The target is a C-type lysozyme inhibitor domain-containing protein from Neisseriaceae: MKHIASILLLALGMTAQATYAAPAKDLPLDDTNCIAQPLTVKRGETYHFRNTAGNVVLTIRPVSPDIIVKGPDGKRIALEKGTDIENGDGFSFADLDRKGRYSITFPRAGKVEQLCVNAAG

The starting antibody Fv, its heavy (HC) and light (LC) chains each numbered sequentially, is: VH: QVQLVQSGAEVKKPGSSVKVSCKASGYTFTGLLISWVRQAPGQGLEYLGYIRTDINLINYNEKFKGRVTITADKSTSTAYMELSSLRSEDTAVYYCARHRGLNMSHGGLDVWGQGTMVTVSS VL: DVVMTQSPLSLPVTLGQPASISCRSSQSLVESDGNTYLNWFQQRPGQSPRRLIYKISNRDSGVPDRFSGSGSGTDFTLKISRVEAEDVGVYYCMQKLGSQITFGQGTKLEIK

Here is the predicted structure of the unmutated complex.
Amino acid sequence: MKHIASILLLALGMTAQATYAAPAKDLPLDDTNCIAQPLTVKRGETYHFRNTAGNVVLTIRPVSPDIIVKGPDGKRIALEKGTDIENGDGFSFADLDRKGRYSITFPRAGKVEQLCVNAAG
Amino acid sequence: QVQLVQSGAEVKKPGSSVKVSCKASGYTFTGLLISWVRQAPGQGLEYLGYIRTDINLINYNEKFKGRVTITADKSTSTAYMELSSLRSEDTAVYYCARHRGLNMSHGGLDVWGQGTMVTVSS
Amino acid sequence: DVVMTQSPLSLPVTLGQPASISCRSSQSLVESDGNTYLNWFQQRPGQSPRRLIYKISNRDSGVPDRFSGSGSGTDFTLKISRVEAEDVGVYYCMQKLGSQITFGQGTKLEIK
């Protein structure tokens, strides 16, 4: 009885995995609105966050020019490159000026050392 | 009205440095985003770089290879551009310009300062 | 680096006649968001530059509707439908692609 039910559940589970979308991954932001630890991302992985403040800036270190950021309307937001005044390192940034749910997709696997979504200005 | 008011004209000798100020007023922004552009007499516009204080951002035109230093004082809403090792070909009007709002993706450089003439002569 | 090339460099025009200024880039100016950050500036004699048009075709507040911008990809045009005496000056195109900003050489518009 248990073995047959377990086999059926695995088969249904495998079928469900083939047809269902994974639950949305939220950016693991801490109370400073940054990732607390470096984030290891897989090819094509997508994370979400909610902008409740309205006028925020996304910053990502190291520079990540191929990351895809989409706003609440599903439209792509361009990433820009900057140089840090204090240490000279490159970083990526985008101004996010609408409240709502955003997505960030990583086309390549890699490591994000720092990511913040803080009030602009 | 958003305004950019620059420091006055300067006459400098070759090999010295000049520092031009640009004070922004007439808006409620907490950040400062200022670009610098120069124009030699009878010549076109040449971009130097920009600074954005809220994300600790600096960008320079590579052509100037460390001769230009752009800084800002957020508490006084003032940006500075310093050009070192001056030559006669650095004689130009130096402009500051900014984007209305913090987002350069709306084109940028929508408000310009009055310009600062810098003359380099021996 | 992106090179911006304007033509003509000198444009004598009869009052009341149309004028057309071309700007060409060495590569596509379409950003990853699908926008094209191509601006036009006017510099009247003895004055600071003034932005006329941003993102190809959007007129700034206070810019007369006789000014229009068009183009896509690498080729862009500023048109003045009827030139007035106050239109004398130098016109610059400007591109922003990523973090870099480049101006065209300028087009000097004169009344003949």
């Amino acid at each position: 009885m248990k073995h047959i039910a377990s086999i059926l559940l695995l088969a249904l589970g495998m079928t469900a995995q083939a047809t269902y979308a994974a639950p949305a991954k939220d950016l693991p932001l801490d109370d400073t609105n940054c990732i607390a630890q470096p984030l290891t991302v897989k090819r094509g992985e997508t994370y979400h966050f909610r902008n409740t403040a309205g006028n925020v800036v996304l910053t990502i270190r190291p520079v990540s020019p191929d990351i895809i950021v989409k706003g609440p309307d599903g439209k792509r937001i361009a990433l820009e490159k900057g140089t840090d005044i204090e240490n000279g390192d490159g970083f990526s940034f985008a101004d996010l000026d609408r409240k709502g749910r955003y997505s960030i997709t990583f086309p390549r696997a890699g490591k994000v050392e720092q990511l913040c979504v803080n009030a602009a200005g | 009205q958003v305004q950019l008011v620059q420091s006055g004209a300067e006459v400098k000798k070759p090999g010295s440095s000049v520092k031009v100020s640009c004070k922004a007023s007439g808006y409620t922004f907490t950040g400062l985003l200022i670009s610098w552009v120069r124009q030699a007499p009878g010549q076109g516009l040449e971009y130097l770089g920009y600074i954005r204080t809220d994300i600790n951002l600096i960008n320079y035109n590579e052509k100037f290879k460390g001769r230009v230093t752009i800084t800002a004082d957020k508490s006084t809403s003032t940006a500075y551009m310093e050009l070192s090792s001056l030559r006669s070909e650095d004689t130009a009007v130096y402009y500051c310009a900014r984007h209305r709002g913090l987002n350069m993706s709306h084109g940028g450089l929508d408000v310009w300062g009055q310009g600062t003439m810098v003359t380099v002569s021996s | 680096d992106v090179v911006m090339t304007q033509s003509p460099l000198s444009l004598p025009v009869t009052l009341g006649q149309p004028a057309s200024i071309s700007c060409r880039s060495s590569q596509s100016l379409v950003e990853s968001d699908g926008n094209t950050y191509l601006n036009w500036f006017q510099q009247r004699p003895g004055q600071s530059p003034r932005r006329l048009i941003y993102k190809i075709s959007n007129r700034d507040s206070g810019v007369p509707d006789r000014f229009s911008g068009s183009g896509s990809g690498t080729d862009f045009t500023l048109k003045i439908s009827r030139v007035e005496a106050e239109d004398v000056g130098v016109y610059y195109c400007m591109q922003k692609l990523g973090s870099q900003i480049t101006f065209g050489q300028g087009t000097k518009l004169e009344i003949k």

All structures here are predicted, and every outcome comes from comparing computed interfaces, with nothing measured.

## Step 1: HC 56 and 57

Do HC N56->T and HC L57->A raise predicted binding? HC N56 hydrogen-bonds to the target's D84 and I85 and touches E86, while HC L57 rests against G82, F91 and F93. (Residues without HC or LC are the target's.)

They don't; they lower it. Threonine keeps the hydrogen bonds but loses packing, and alanine reaches only F91, probably leaving the aromatic patch poorly covered.

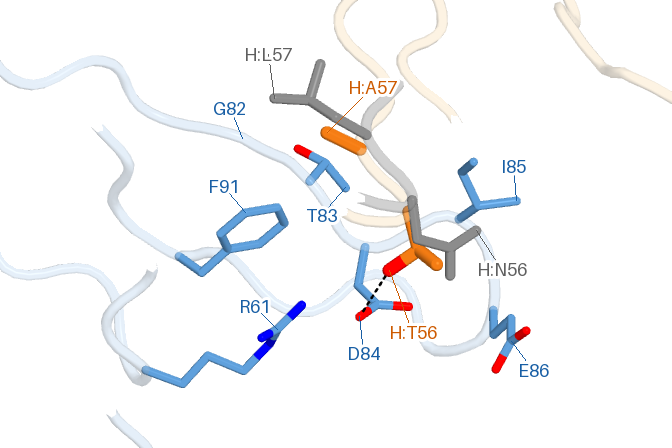
HC N56->T and HC L57->A near D84, I85 and F91, with old side chains gray, new ones orange and target residues blue. The close-ups each come from a single predicted structure, whose polar contacts are dashed; the description keeps to bonds found in a majority of the models.

## Step 2: HC 30 and 102

Does the binder attach better after HC T30->N and HC L102->I? The threonine hydrogen-bonds to G121's backbone, and the leucine lies against A120.

Yes, it is predicted to attach better, and this design becomes the parent for further swaps. HC N30 only grazes G121, while HC I102 meets N55. That new packing may outweigh the lost bond.

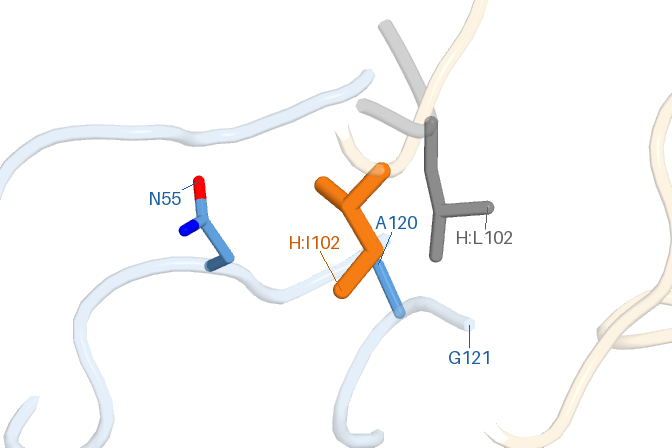
HC L102->I near N55, A120 and G121, with the old binder laid onto the new pose.

## Step 3: HC 31 and LC 32

Would HC G31->S and LC S32->M be worth keeping? The glycine brushes G121, and the serine skims R76, A78 and L79.

No, modelled binding declines. HC S31 presses on G121 and LC M32 on R76 and A78, but LC D33 loses I77, and HC N56 loses its D84 bond and I85 packing. The added bulk may displace these contacts.

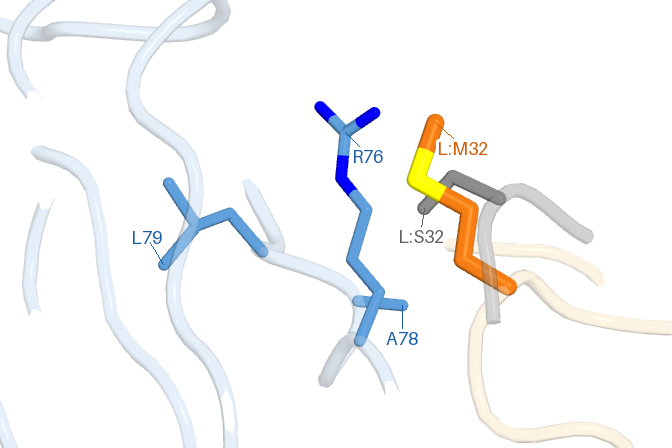
LC S32->M beside R76, A78 and L79.

## Step 4: HC 52 and 56

Do HC R52->F and HC N56->S strengthen binding? The arginine forms a salt bridge with D95, and the asparagine bonds to D84 and I85.

They don't; predicted binding falls. Serine preserves those bonds, but phenylalanine only brushes V57, I85 and A120. Losing the charge pair is the likely cost, even though HC I102 now reaches V57 and D95.

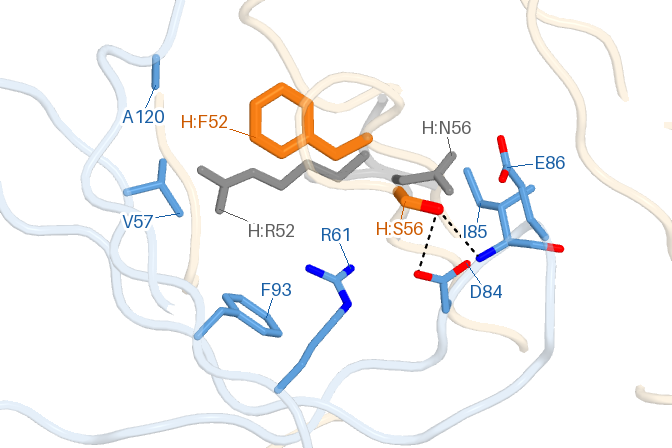
HC R52->F and HC N56->S near V57, D84, I85 and A120.

## Step 5: HC 31 and 56

Is attachment better with HC G31->I and HC N56->F? The glycine lies just within reach of G121, and the asparagine engages D84 and I85.

No, it is predicted to be far weaker. Isoleucine leans on G121, but phenylalanine retains only the backbone bond to I85. A large nonpolar ring probably fits poorly beside acidic D84 and E86.

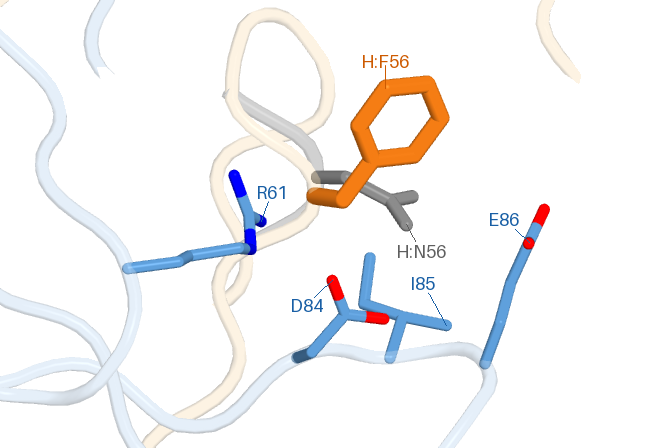
HC N56->F beside D84, I85 and E86.

## Step 6: HC 52 and LC 98

Are HC R52->Y and LC G98->H worth adopting? The arginine pairs with D95, and the glycine grazes E80.

No, computed binding drops sharply. Tyrosine settles against V57, histidine still only grazes E80, and LC S99 gains a bond to E80. As with phenylalanine, a neutral ring seems a poor substitute for arginine's charge.

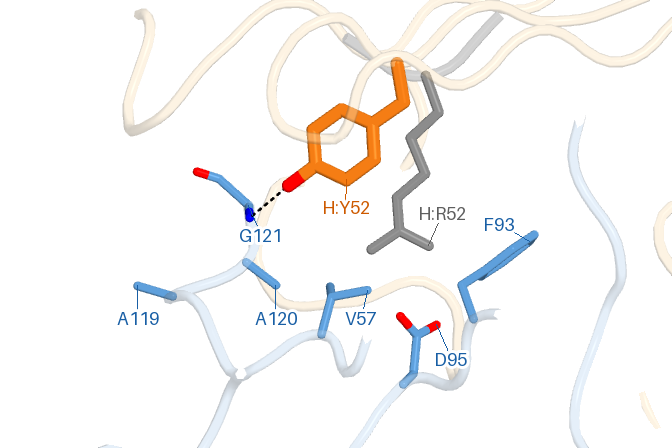
HC R52->Y near V57, F93 and D95.

## Step 7: HC 31 and LC 98

Do HC G31->K and LC G98->E raise binding? These glycines lightly touch G121 and E80, respectively.

They don't; they lower it in the prediction. Lysine merely brushes A120, and glutamate finds no stable partner. LC S99 gains bonds to E80 and K81, but HC D54 lets go of G121, which may matter more.

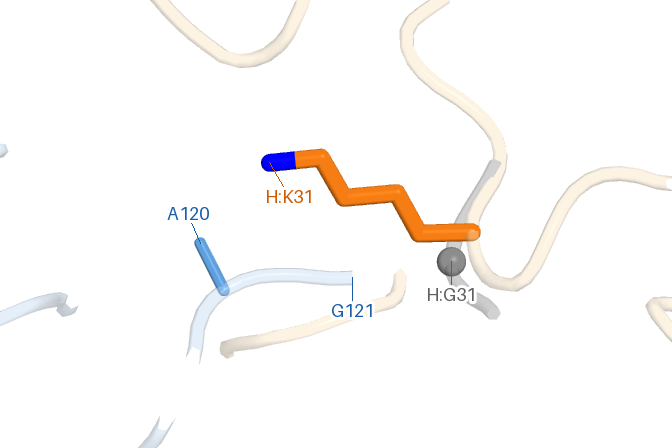
HC G31->K near A120 and G121.

## Step 8: HC 54 and 103

Does the binder hold better after HC D54->S and HC N103->Y? The aspartate hydrogen-bonds to G121's backbone, and the asparagine sits against D95.

No, its predicted hold is much weaker. Serine only skims A120, tyrosine meets N55, and HC N56 loses its D84 bond. Giving up the G121 and D95 contacts together probably explains the drop.

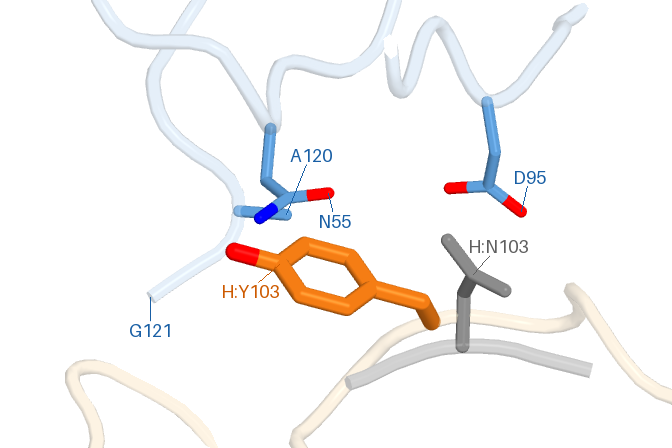
HC N103->Y near N55 and D95.

## Step 9: HC 30 and 58

Would HC N30->T, a reversion, and HC I58->V be worth keeping? The asparagine grazes G121. The isoleucine pairs backbones with T83 and lies against T83 and I85.

No, predicted binding declines. Threonine rests on G121 and valine keeps isoleucine's contacts, though HC N56 loses its D84 bond. These small changes don't clearly explain the result.

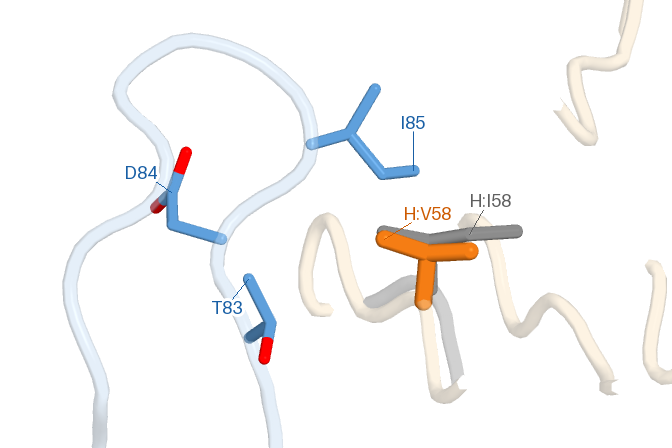
HC I58->V beside T83, D84 and I85.

## Step 10: HC 56 and LC 96

Do HC N56->F and LC K96->R improve binding? The asparagine bonds to D84 and I85, and the lysine forms a salt bridge with E80.

They don't; modelled binding falls steeply. Arginine preserves the bridge, while phenylalanine again keeps only its backbone bond. The echo of step 5 makes the ring the likelier cause.

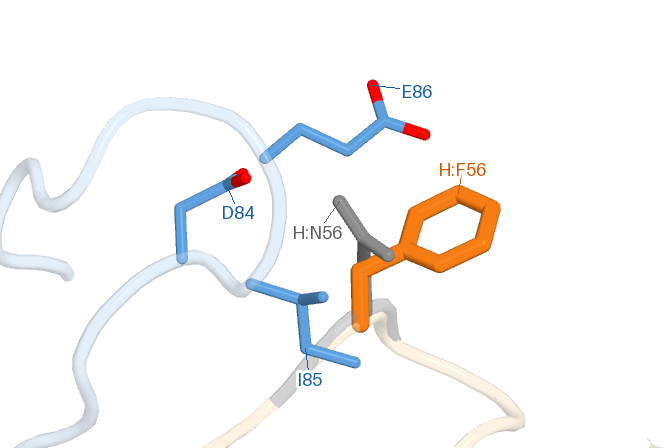
HC N56->F next to D84, I85 and E86.

## Step 11: HC 57 and LC 99

Does the binder attach better after HC L57->W and LC S99->D? The leucine covers G82, F91 and F93, and the serine brushes E80 and K81.

No, it is predicted to attach far less well. Its placement is too uncertain to read contacts from. Tryptophan might overfill the patch, or aspartate might repel E80.

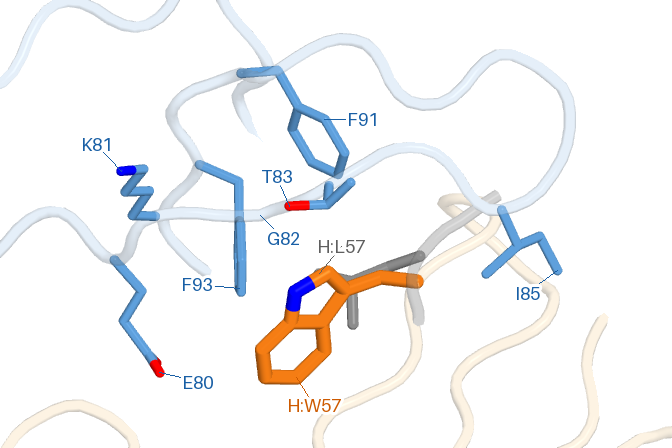
HC L57->W with G82, F91 and F93.

## Step 12: HC 58 and 103

Do HC I58->V and HC N103->S deserve a place? The isoleucine contacts T83 and I85, and the asparagine touches D95.

No, computed binding declines greatly. Valine again keeps the contacts, while serine trades D95 for D97. Leaving D95 may add to a cost of the shorter valine, though neither swap is tested alone.

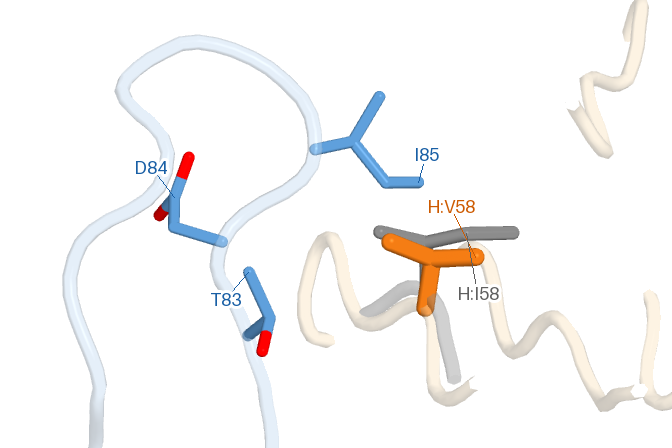
HC I58->V alongside T83, D84 and I85.

## Step 13: HC 33 and 105

Do HC L33->D and HC S105->G raise binding? Neither old residue touches the target consistently.

They do in the prediction, and both enter the parent. The new residues make no lasting target contact either, so any explanation, such as a change in loop shape, is a guess.

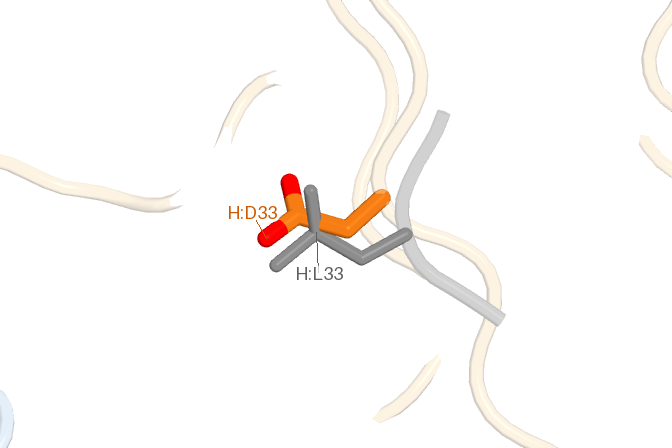
HC L33->D, with no target residue close enough to be drawn.

## Step 14: HC 51 and LC 96

Is attachment better after HC I51->M and LC K96->Y? The isoleucine rests on I85, and the lysine pairs with E80.

Yes, predicted attachment improves, and this becomes the parent. Methionine stays on I85, tyrosine hydrogen-bonds to E80, and LC S99 gains a bond to K81's backbone. These may compensate as HC N56 loses its D84 bond and I85 packing, and HC N103 a bond to D95's backbone.

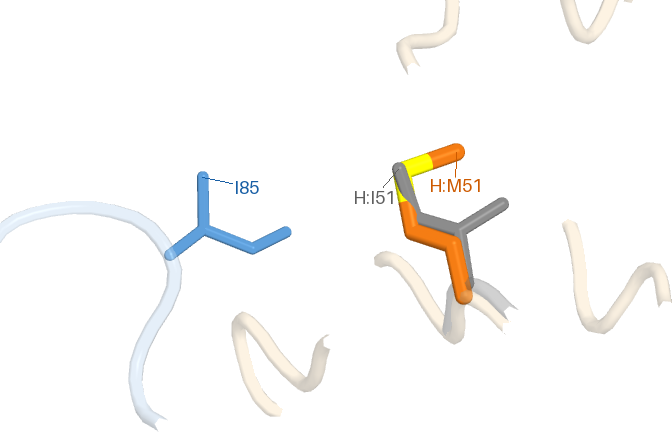
HC I51->M beside I85.

## Step 15: HC 58 and 103

Would HC I58->H and HC N103->K be worth keeping? The isoleucine lies against T83 and I85. The asparagine now bonds to A78's backbone and touches D95.

No, modelled binding declines. Lysine gains a salt bridge with D97, but histidine loses T83 packing, HC M51 leaves I85, and HC N56 loses its backbone bond to I85. Loosening this stretch probably outweighs the new bridge.

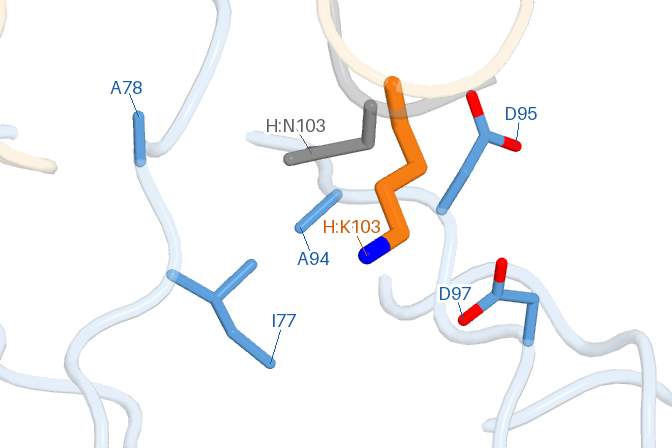
HC N103->K near A78, D95 and D97.

## Step 16: HC 103 and LC 96

Do HC N103->Q and LC Y96->E raise binding? The asparagine contacts A78 and D95, and the tyrosine bonds to E80.

They don't; predicted binding is about flat, so the parent stays. Glutamine keeps asparagine's contacts and adds I77, while glutamate has no stable partner. Gains and losses may roughly cancel.

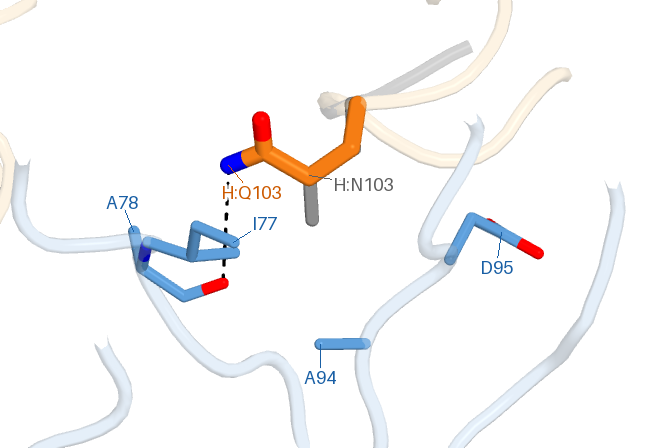
HC N103->Q near I77, A78 and D95.

## What does this target want?

The best design combines steps 2, 13 and 14, has a confidently modelled interface, and is predicted to bind far better than the start: VH: QVQLVQSGAEVKKPGSSVKVSCKASGYTFNGLDISWVRQAPGQGLEYLGYMRTDINLINYNEKFKGRVTITADKSTSTAYMELSSLRSEDTAVYYCARHRGINMGHGGLDVWGQGTMVTVSS VL: DVVMTQSPLSLPVTLGQPASISCRSSQSLVESDGNTYLNWFQQRPGQSPRRLIYKISNRDSGVPDRFSGSGSGTDFTLKISRVEAEDVGVYYCMQYLGSQITFGQGTKLEIK

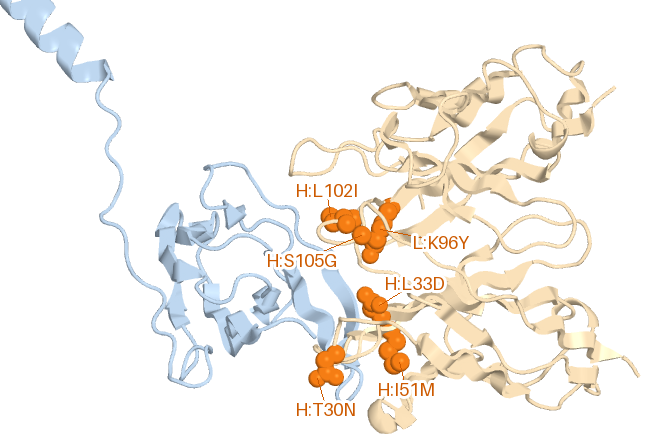
The final complex, with the target pale blue, the binder pale orange and side chains that differ from the start as orange spheres.

The predictions favor an interface built on the second HC binding loop. Aliphatic HC I55 and HC L57 cover F91 and F93, HC N56 and HC I58 pair backbones with I85 and T83, and hydrophobic HC M51 meets I85. Positive HC R52 pairs with D95, and HC D54 hydrogen-bonds to G121. Around this core, they favor an amide at HC 103 and a hydrogen-bond donor at LC 96 facing E80.

Because swaps come in pairs, individual preferences remain inferences. Still, the predictions argue against aromatic rings at HC 52 or 56, much smaller or larger residues at HC 57, and replacing HC I58, HC G31 or LC G98.